# Shaping a nanobody against a minor tail protein

The target is a minor tail protein from Desulfobulbaceae, possibly a single domain of it: MLQLTIDHSLLDHLAKMAGAADFQAEAARTSTLRKMRRRIETYIKRRAAKSLRIPQKALEGRFFSTSLEPGADTLRVWIGTWDISPYSIGSPAVYGIPGKSGGVRVGRRLYPGAFLAKIYTTEEKVWIRLHSKHYSPELYPTRHRPGDRGWTEHRGRFPVVRAAVPVDSVIRDVISQDGEILAREFEKVFMQELNYQVNVKGGKA

The starting binder is a nanobody, numbered sequentially along its chain: QVQLVESGGALVQPGGSLRLSCAASGFTLSNSFLRWYRQAPGKEREWVAGMFSPNGATSYEDSVKGRFTISRDDARNTVYLQMNSLKPEDTAVYYCNVEGYDDYWGQGTQVTVSS

Co-folded model of the target and the binder:
Amino acid sequence: MLQLTIDHSLLDHLAKMAGAADFQAEAARTSTLRKMRRRIETYIKRRAAKSLRIPQKALEGRFFSTSLEPGADTLRVWIGTWDISPYSIGSPAVYGIPGKSGGVRVGRRLYPGAFLAKIYTTEEKVWIRLHSKHYSPELYPTRHRPGDRGWTEHRGRFPVVRAAVPVDSVIRDVISQDGEILAREFEKVFMQELNYQVNVKGGKA
Amino acid sequence: QVQLVESGGALVQPGGSLRLSCAASGFTLSNSFLRWYRQAPGKEREWVAGMFSPNGATSYEDSVKGRFTISRDDARNTVYLQMNSLKPEDTAVYYCNVEGYDDYWGQGTQVTVSS
Repeated sequence: MLQLTIDHSLLDHLAKMAGAADFQAEAARTSTLRKMRRRIETYIKRRAAKSLRIPQKALEGRFFSTSLEPGADTLRVWIGTWDISPYSIGSPAVYGIPGKSGGVRVGRRLYPGAFLAKIYTTEEKVWIRLHSKHYSPELYPTRHRPGDRGWTEHRGRFPVVRAAVPVDSVIRDVISQDGEILAREFEKVFMQELNYQVNVKGGKA
Repeated sequence: QVQLVESGGALVQPGGSLRLSCAASGFTLSNSFLRWYRQAPGKEREWVAGMFSPNGATSYEDSVKGRFTISRDDARNTVYLQMNSLKPEDTAVYYCNVEGYDDYWGQGTQVTVSS
């Protein structure tokens, strides 16, 4: 799980230099935080989906933020980094000859040696045998998460691992590498909102 | 074993309100990402609302923002979806979901908005 915190104390200085009244600076700051909440989500989804070669829709429902009331000066965004099910990126289909050159295809992703089955679940999933020559931790990440009781660690004659698309490292990389881009976008939006408050909505003091 | 059971769906007139419930068992809600999805006939299942349980931070799909509210009751281990100002396009089967159980879809609860 990732937390992204935005603190904009520098923006108070910029507002004073622009000659904004306190209430204009506060309104611009609050509006900016609200707009940036949405822009951060869109930006990260676009970059992560491109890197993972998945639709942006597959990243819905994992961005959370606090309510922004008038006077708020901090935006916190929590990002769920749990793996994505292959069923979220396309309809899995069997290809090739079972037991030889076959596997499962999901969109542009190939899972050689994989099969579809309802194992320990009420819905069909993409599985591989743990000892398959086609096993790869990149396609079959082992993760401990709420409700995942270690299917990848299950003892038995045929231990199996469920396919998943890991997103944690990609999302961390986007935040780490593109932080300056987001910071510049924040300042740009703030200056636009400040101009609206000072020069369009309200009179100059 | 984890179970999520949705209830509270009904037939309601446009502009009406409903509260959906999702009773959870086999885990506690306090450390989970809680989510509501819906699926209209012939459509893909779509995300509607979510909550990060530890601090109550929420997220909503644009078309329901301001009309729907996700909440929880830890004593009852239940998550709610309060649905106000209902529209015909809100007609769907509603499902609740928890992080780590993306492959579990119960029977859901039917919401029908019609005059």

The site centers on the target's F64, W78 and W82, aromatic residues in strands and an adjoining loop. Charged residues, including R38, E123, K125 and R162, lie around them. The nanobody covers the aromatic patch with F33 from CDR1 and with F52, N55, A57 and S59 from CDR2. CDR3 and parts of the framework reach the charged surroundings.

All structures and mutation effects described here are computed, not measured. Each variant is built on the best design so far, called the reference, and compared with it.

## Variant 1: G100Y

The interface after G100Y is predicted to be less stable. In the reference, this CDR3 glycine only grazes the target's R145. With tyrosine there, no reliable pose emerges. Glycine takes little room and permits unusual backbone angles, so a large ring may crowd the loop or change its shape. The starting design remains the reference.

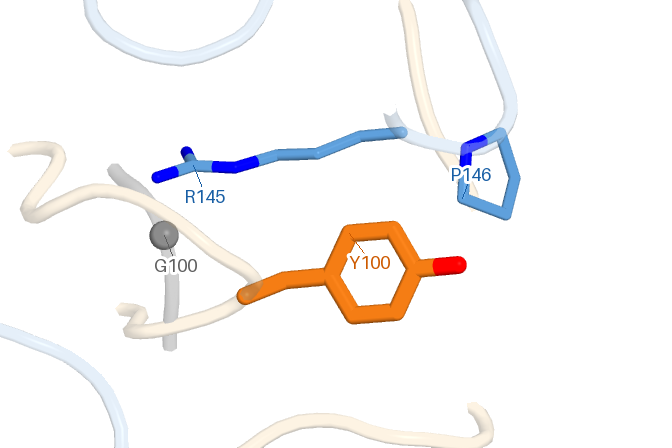
G100Y near R145 and P146, with the old side chain in gray, the new one in orange and target residues in blue. Here and below, any dashes link polar atoms that lie close in one sampled model; a bond that most other predictions lack is treated as absent in the text.

## Variant 2: Y104L

For Y104L, the model expects binding to rise. Neither tyrosine nor leucine at this CDR3 position keeps a steady contact with the target, but the neighboring framework residue W105 gains a hydrogen bond to the target's E123. Any benefit is probably indirect, perhaps through the way the end of the loop settles. Y104L is carried forward.

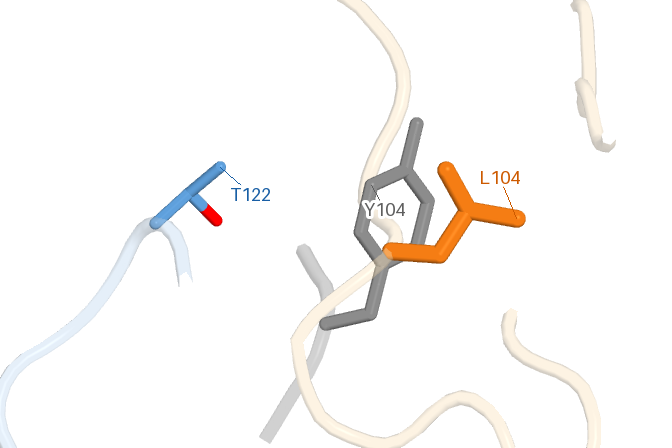
Y104L beside target residue T122.

## Variant 3: S59M+D103N

The S59M+D103N variant should, by prediction, bind far less tightly than the reference. S59 in CDR2 hydrogen bonds to the backbone of the target's F63 and rests against F64. Methionine keeps the F64 contact but has no hydroxyl to make the bond. D103 in CDR3 lies against the target's T121 and forms hydrogen bonds with T122, whereas the uncharged asparagine holds no steady contact.

The binder also adopts a different pose. Polar anchors are lost in two loops at once, so neither mutation can be blamed alone. Both are discarded.

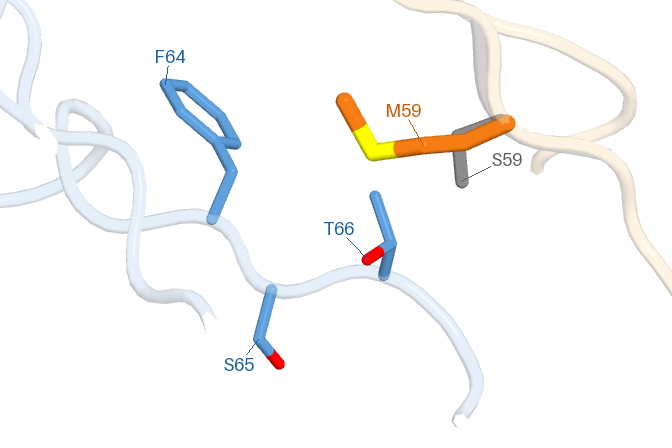
S59M near target residues F64, S65 and T66, with the old binder laid onto the new pose.

## Variant 4: R35V

Set against the reference, R35V comes out about equal in predicted binding. Here R35 in CDR1 only brushes the target's W82, and the shorter valine makes no lasting contact. Elsewhere, the binder's Y101 comes to rest on R145 and its D102 forms a salt bridge with R143, while W105 loses its hydrogen bond to E123. The arginine seems to contribute little in this pose, or the other changes offset its loss. R35 stays.

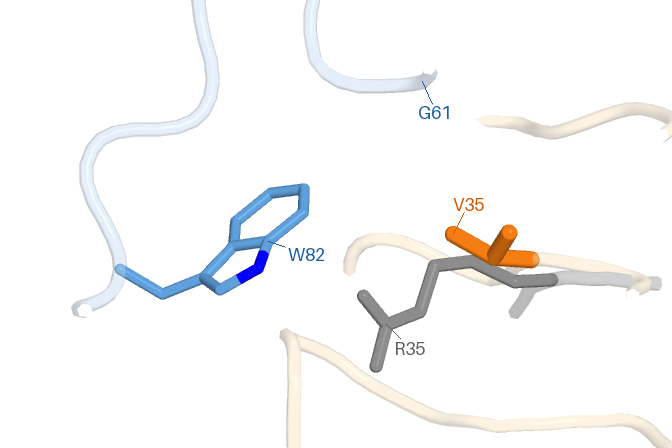
R35V near target residues G61 and W82.

## Variant 5: S53T

The modelled interface after S53T is far more stable. Neither serine nor threonine at this CDR2 position contacts the target steadily. The binder's R35 now packs against W82, and the bond between W105 and E123 disappears.

These contacts hardly explain so large a gain. Threonine keeps the hydroxyl and adds a branching methyl group, which might steady the loop next to F52. S53T joins Y104L in the reference.

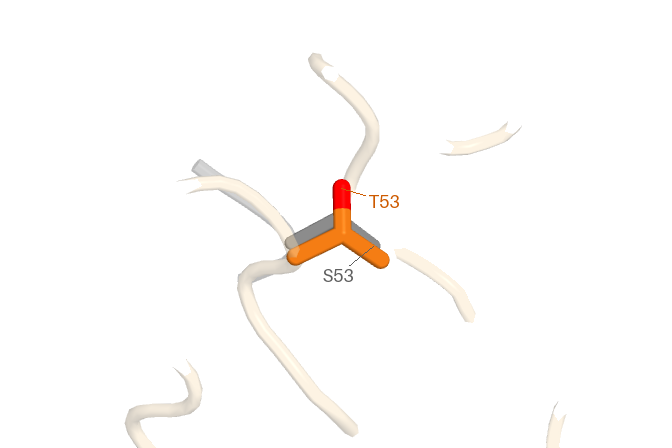
S53T, with no target residue close enough to be drawn.

## Variant 6: M51W+F52M

For M51W+F52M, the model expects binding to fall sharply. In the reference's CDR2, M51 makes only glancing contact with the target's F64, while F52 lies against both F64 and W78. The variant has no dependable pose. Tryptophan may be too bulky at 51, or a flexible methionine may replace the ring at 52 poorly, but the pair cannot separate these explanations. Neither mutation is kept.

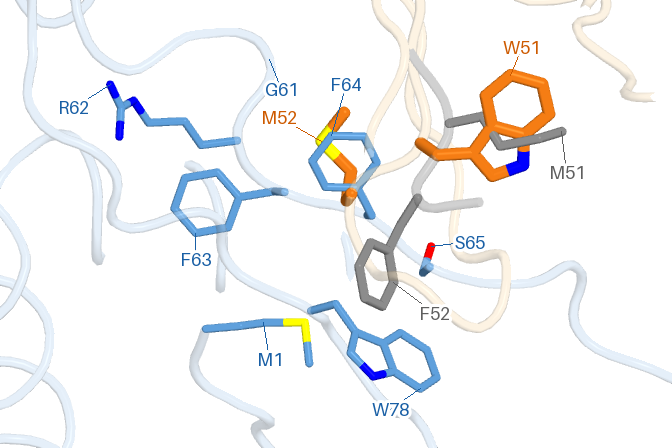
M51W+F52M near target residues F64 and W78, with the variant laid onto the earlier design's pose.

## Variant 7: F33M

The F33M variant is predicted to bind less tightly than the reference. Phenylalanine at this CDR1 position packs against the target's F64, G80 and W82, and methionine touches the same residues. The difference probably lies in the quality of the fit: a flat, rigid ring can cover an exposed glycine and meet aromatic neighbors more fully than a flexible chain. F33 is retained.

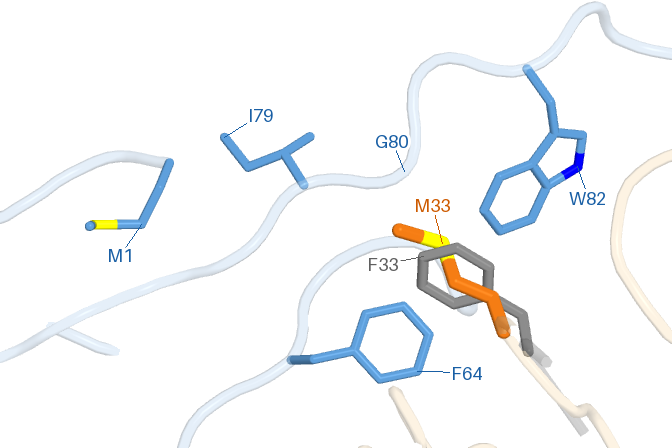
F33M among target residues F64, G80 and W82.

## Variant 8: F52H

Compared with the reference, F52H is computed to be roughly equivalent. Histidine keeps the contact with the target's F64 but loses the one with W78. A smaller, more polar ring apparently suffices here, which suggests that this position's contact with W78 is dispensable. With no clear gain, the reference keeps F52.

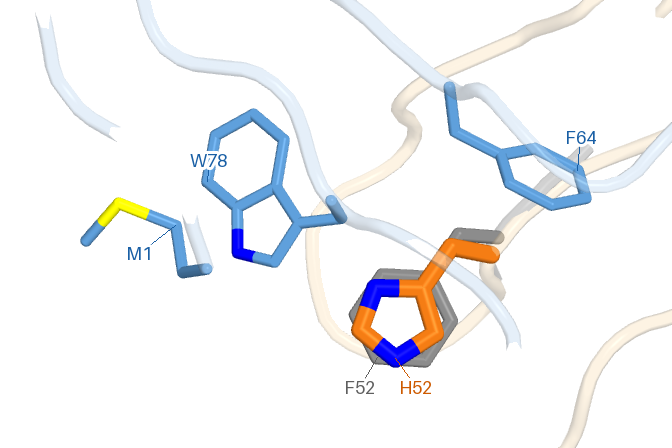
F52H beside target residues F64 and W78.

## Variant 9: G50Y+D102L

The interface after G50Y+D102L is predicted to be much less stable. G50 in CDR2 sits just within reach of the target's F64, and D102 in CDR3 forms salt bridges with K125 and R162. The variant yields no trustworthy pose. Tyrosine adds bulk near the aromatic patch, while leucine removes a charge that complements a basic surface. Either or both could be responsible, and both are dropped.

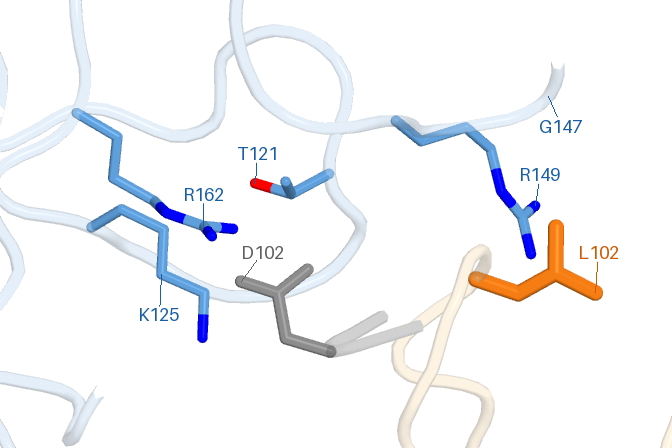
D102L near target residues K125 and R162, with the variant laid onto the earlier design's pose.

## Variant 10: D102E

For D102E, the model expects binding to hold. The longer glutamate trades the salt bridges with the target's K125 and R162 for one with R145, and the binder's neighboring D103 takes over R162. This part of the target offers several positive partners, so keeping a negative charge may matter more than keeping a particular pairing. The reference is unchanged.

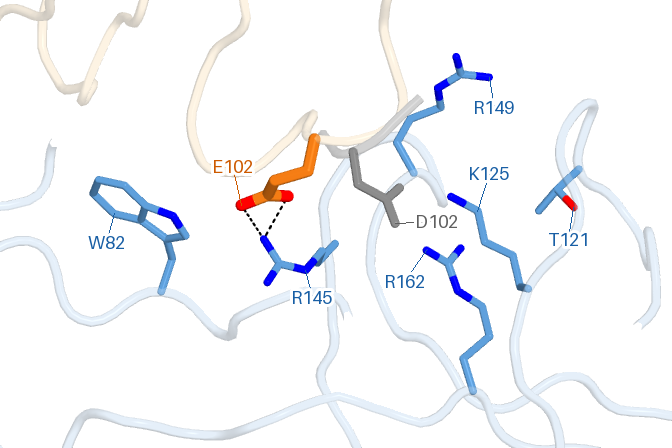
D102E among target residues K125, R145 and R162.

## Variant 11: A57R

The A57R variant is expected to bind much less tightly than the reference. A57 in CDR2 nestles against the target's F64, S65 and W78. With arginine, the binder finds no convincing pose. A methyl group touching these residues probably has little spare room, and arginine brings both length and charge into a largely nonpolar spot. Alanine stays.

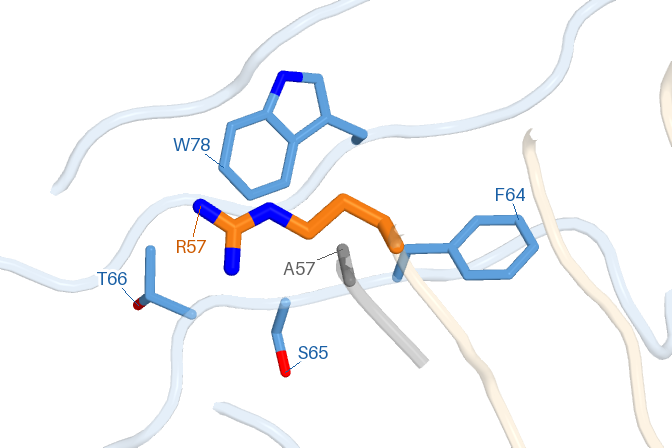
A57R near target residues F64, S65 and W78.

## Variant 12: A57L

Relative to the reference, A57L is also far worse in predicted binding. Alanine's fit against the target's F64, S65 and W78 again gives way to an uncertain pose. Leucine is uncharged and would ordinarily suit aromatic neighbors, so the two substitutions together point to size as the likely limit. A57 is again retained.

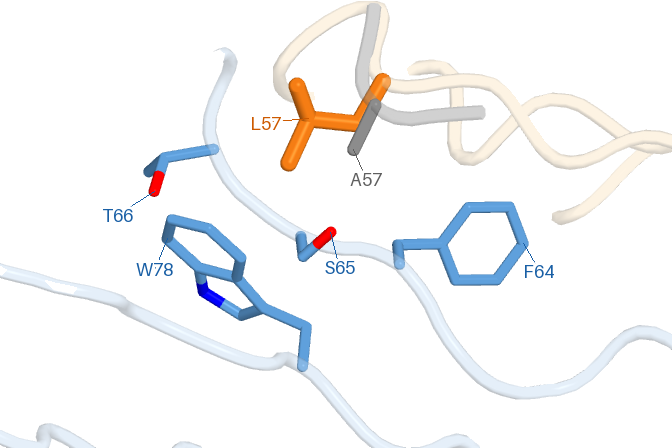
A57L near target residues F64, S65 and W78.

## Variant 13: Y101R+L104Y

The modelled interface after Y101R+L104Y is more stable. Y101 in CDR3 only skims the target's G147 and R149, and arginine makes no steady contact. Position 104 returns to its original tyrosine, still without a steady partner.

The new contacts appear elsewhere. The binder's R35 gains a hydrogen bond to the backbone of G61, D103 exchanges packing on T121 for a salt bridge with K125, and W105 settles against E123. A rearranged CDR3 may seat the binder better, though neither mutation can take the credit alone. Both are carried forward, undoing Y104L and suggesting that leucine's earlier advantage depended on its surroundings.

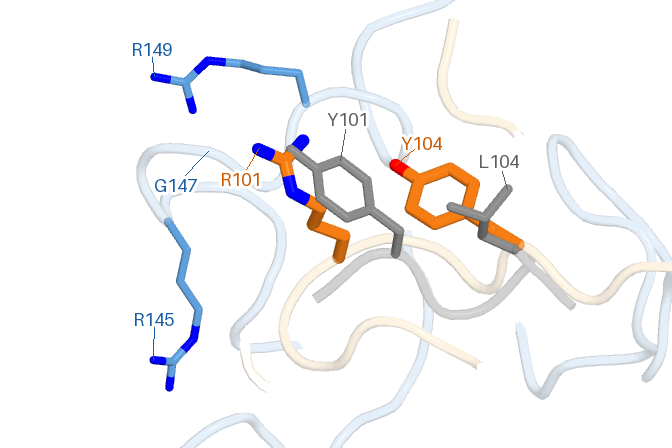
Y101R+L104Y with target residues R145, G147 and R149.

## Variant 14: F33I+R35E

For F33I+R35E, the model expects a steep fall in binding. In the reference, F33 covers the target's F64, G80 and W82, while R35 hydrogen bonds to the backbone of E60 and G61 and lies against W82. No reliable pose survives these CDR1 changes. Isoleucine removes the flat ring, and glutamate replaces a hydrogen bond donor with a negative charge near E60. Their separate costs are unknown, and neither is kept.

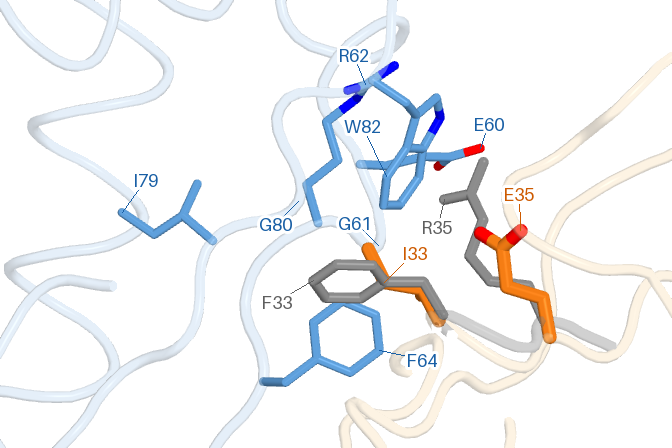
F33I+R35E near target residues E60, G61, F64 and W82, with the variant laid onto the earlier design's pose.

## Variant 15: R35D

The R35D variant is predicted to bind far less tightly than the reference. Aspartate touches the target's G61 but loses arginine's backbone hydrogen bonds and its packing on W82. The pose shifts, and CDR2 loosens too: A57 leaves W78, T58 loses its backbone hydrogen bond with S65, and S59 loses its bond to F63.

Valine was tolerated here in an earlier reference, where R35 made little contact. The present loss may therefore reflect arginine's larger role in this design, an acid poorly suited to E60 and nearby backbone carbonyls, or both. R35 stays.

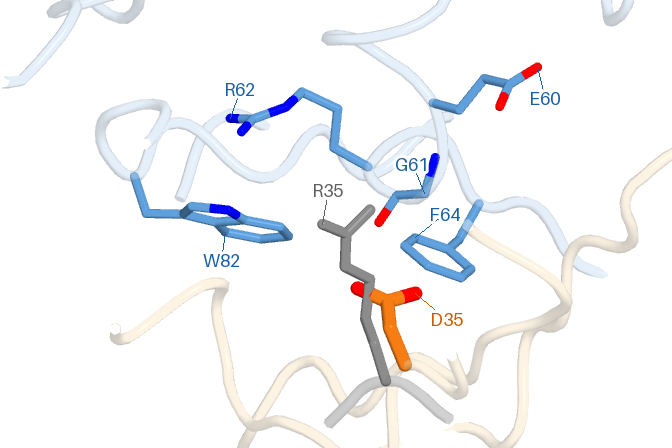
R35D near target residues E60, G61 and W82.

## The final design

The best design is variant 13, which differs from the start by S53T and Y101R. Its predicted binding is far better, and its interface is modelled with confidence, although neither new side chain steadily touches the target.

Final sequence: QVQLVESGGALVQPGGSLRLSCAASGFTLSNSFLRWYRQAPGKEREWVAGMFTPNGATSYEDSVKGRFTISRDDARNTVYLQMNSLKPEDTAVYYCNVEGRDDYWGQGTQVTVSS

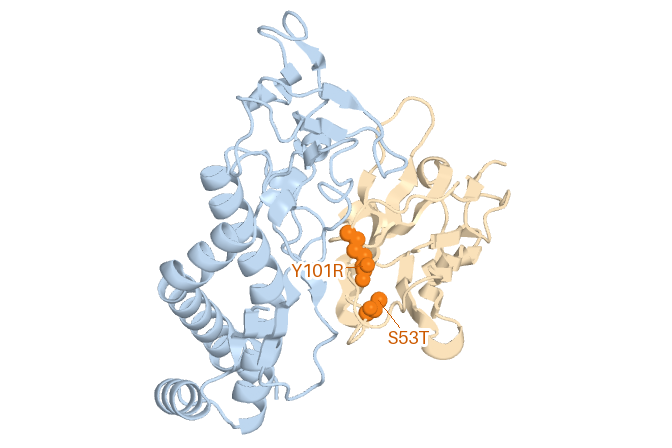
The final complex, with the target in pale blue, the binder in pale orange and side chains that differ from the start as orange spheres.

## What this target wants

The predictions favor a close fit over the target's F64, W78 and W82. On the binder, that means an aromatic ring at 33, a small side chain at 57, and phenylalanine or histidine at 52. Polar contacts frame this patch: R35, T58 and S59 hydrogen bond to the target's backbone, and E99 bonds to W82.

Around the edge, the favored design pairs its D62 with the target's R38, R45 with E123, and D103 with K125. Either aspartate or glutamate appears to suit 102. Just off the interface, threonine is strongly favored at 53, and R101 is favored in combination with Y104.

The predictions argue against larger side chains at 57, tyrosine at 100, methionine at 33 and aspartate at 35. Added bulk at 50 or 51 and the loss of the polar groups at 59, 102 or 103 also look risky, though that evidence comes only from paired mutations.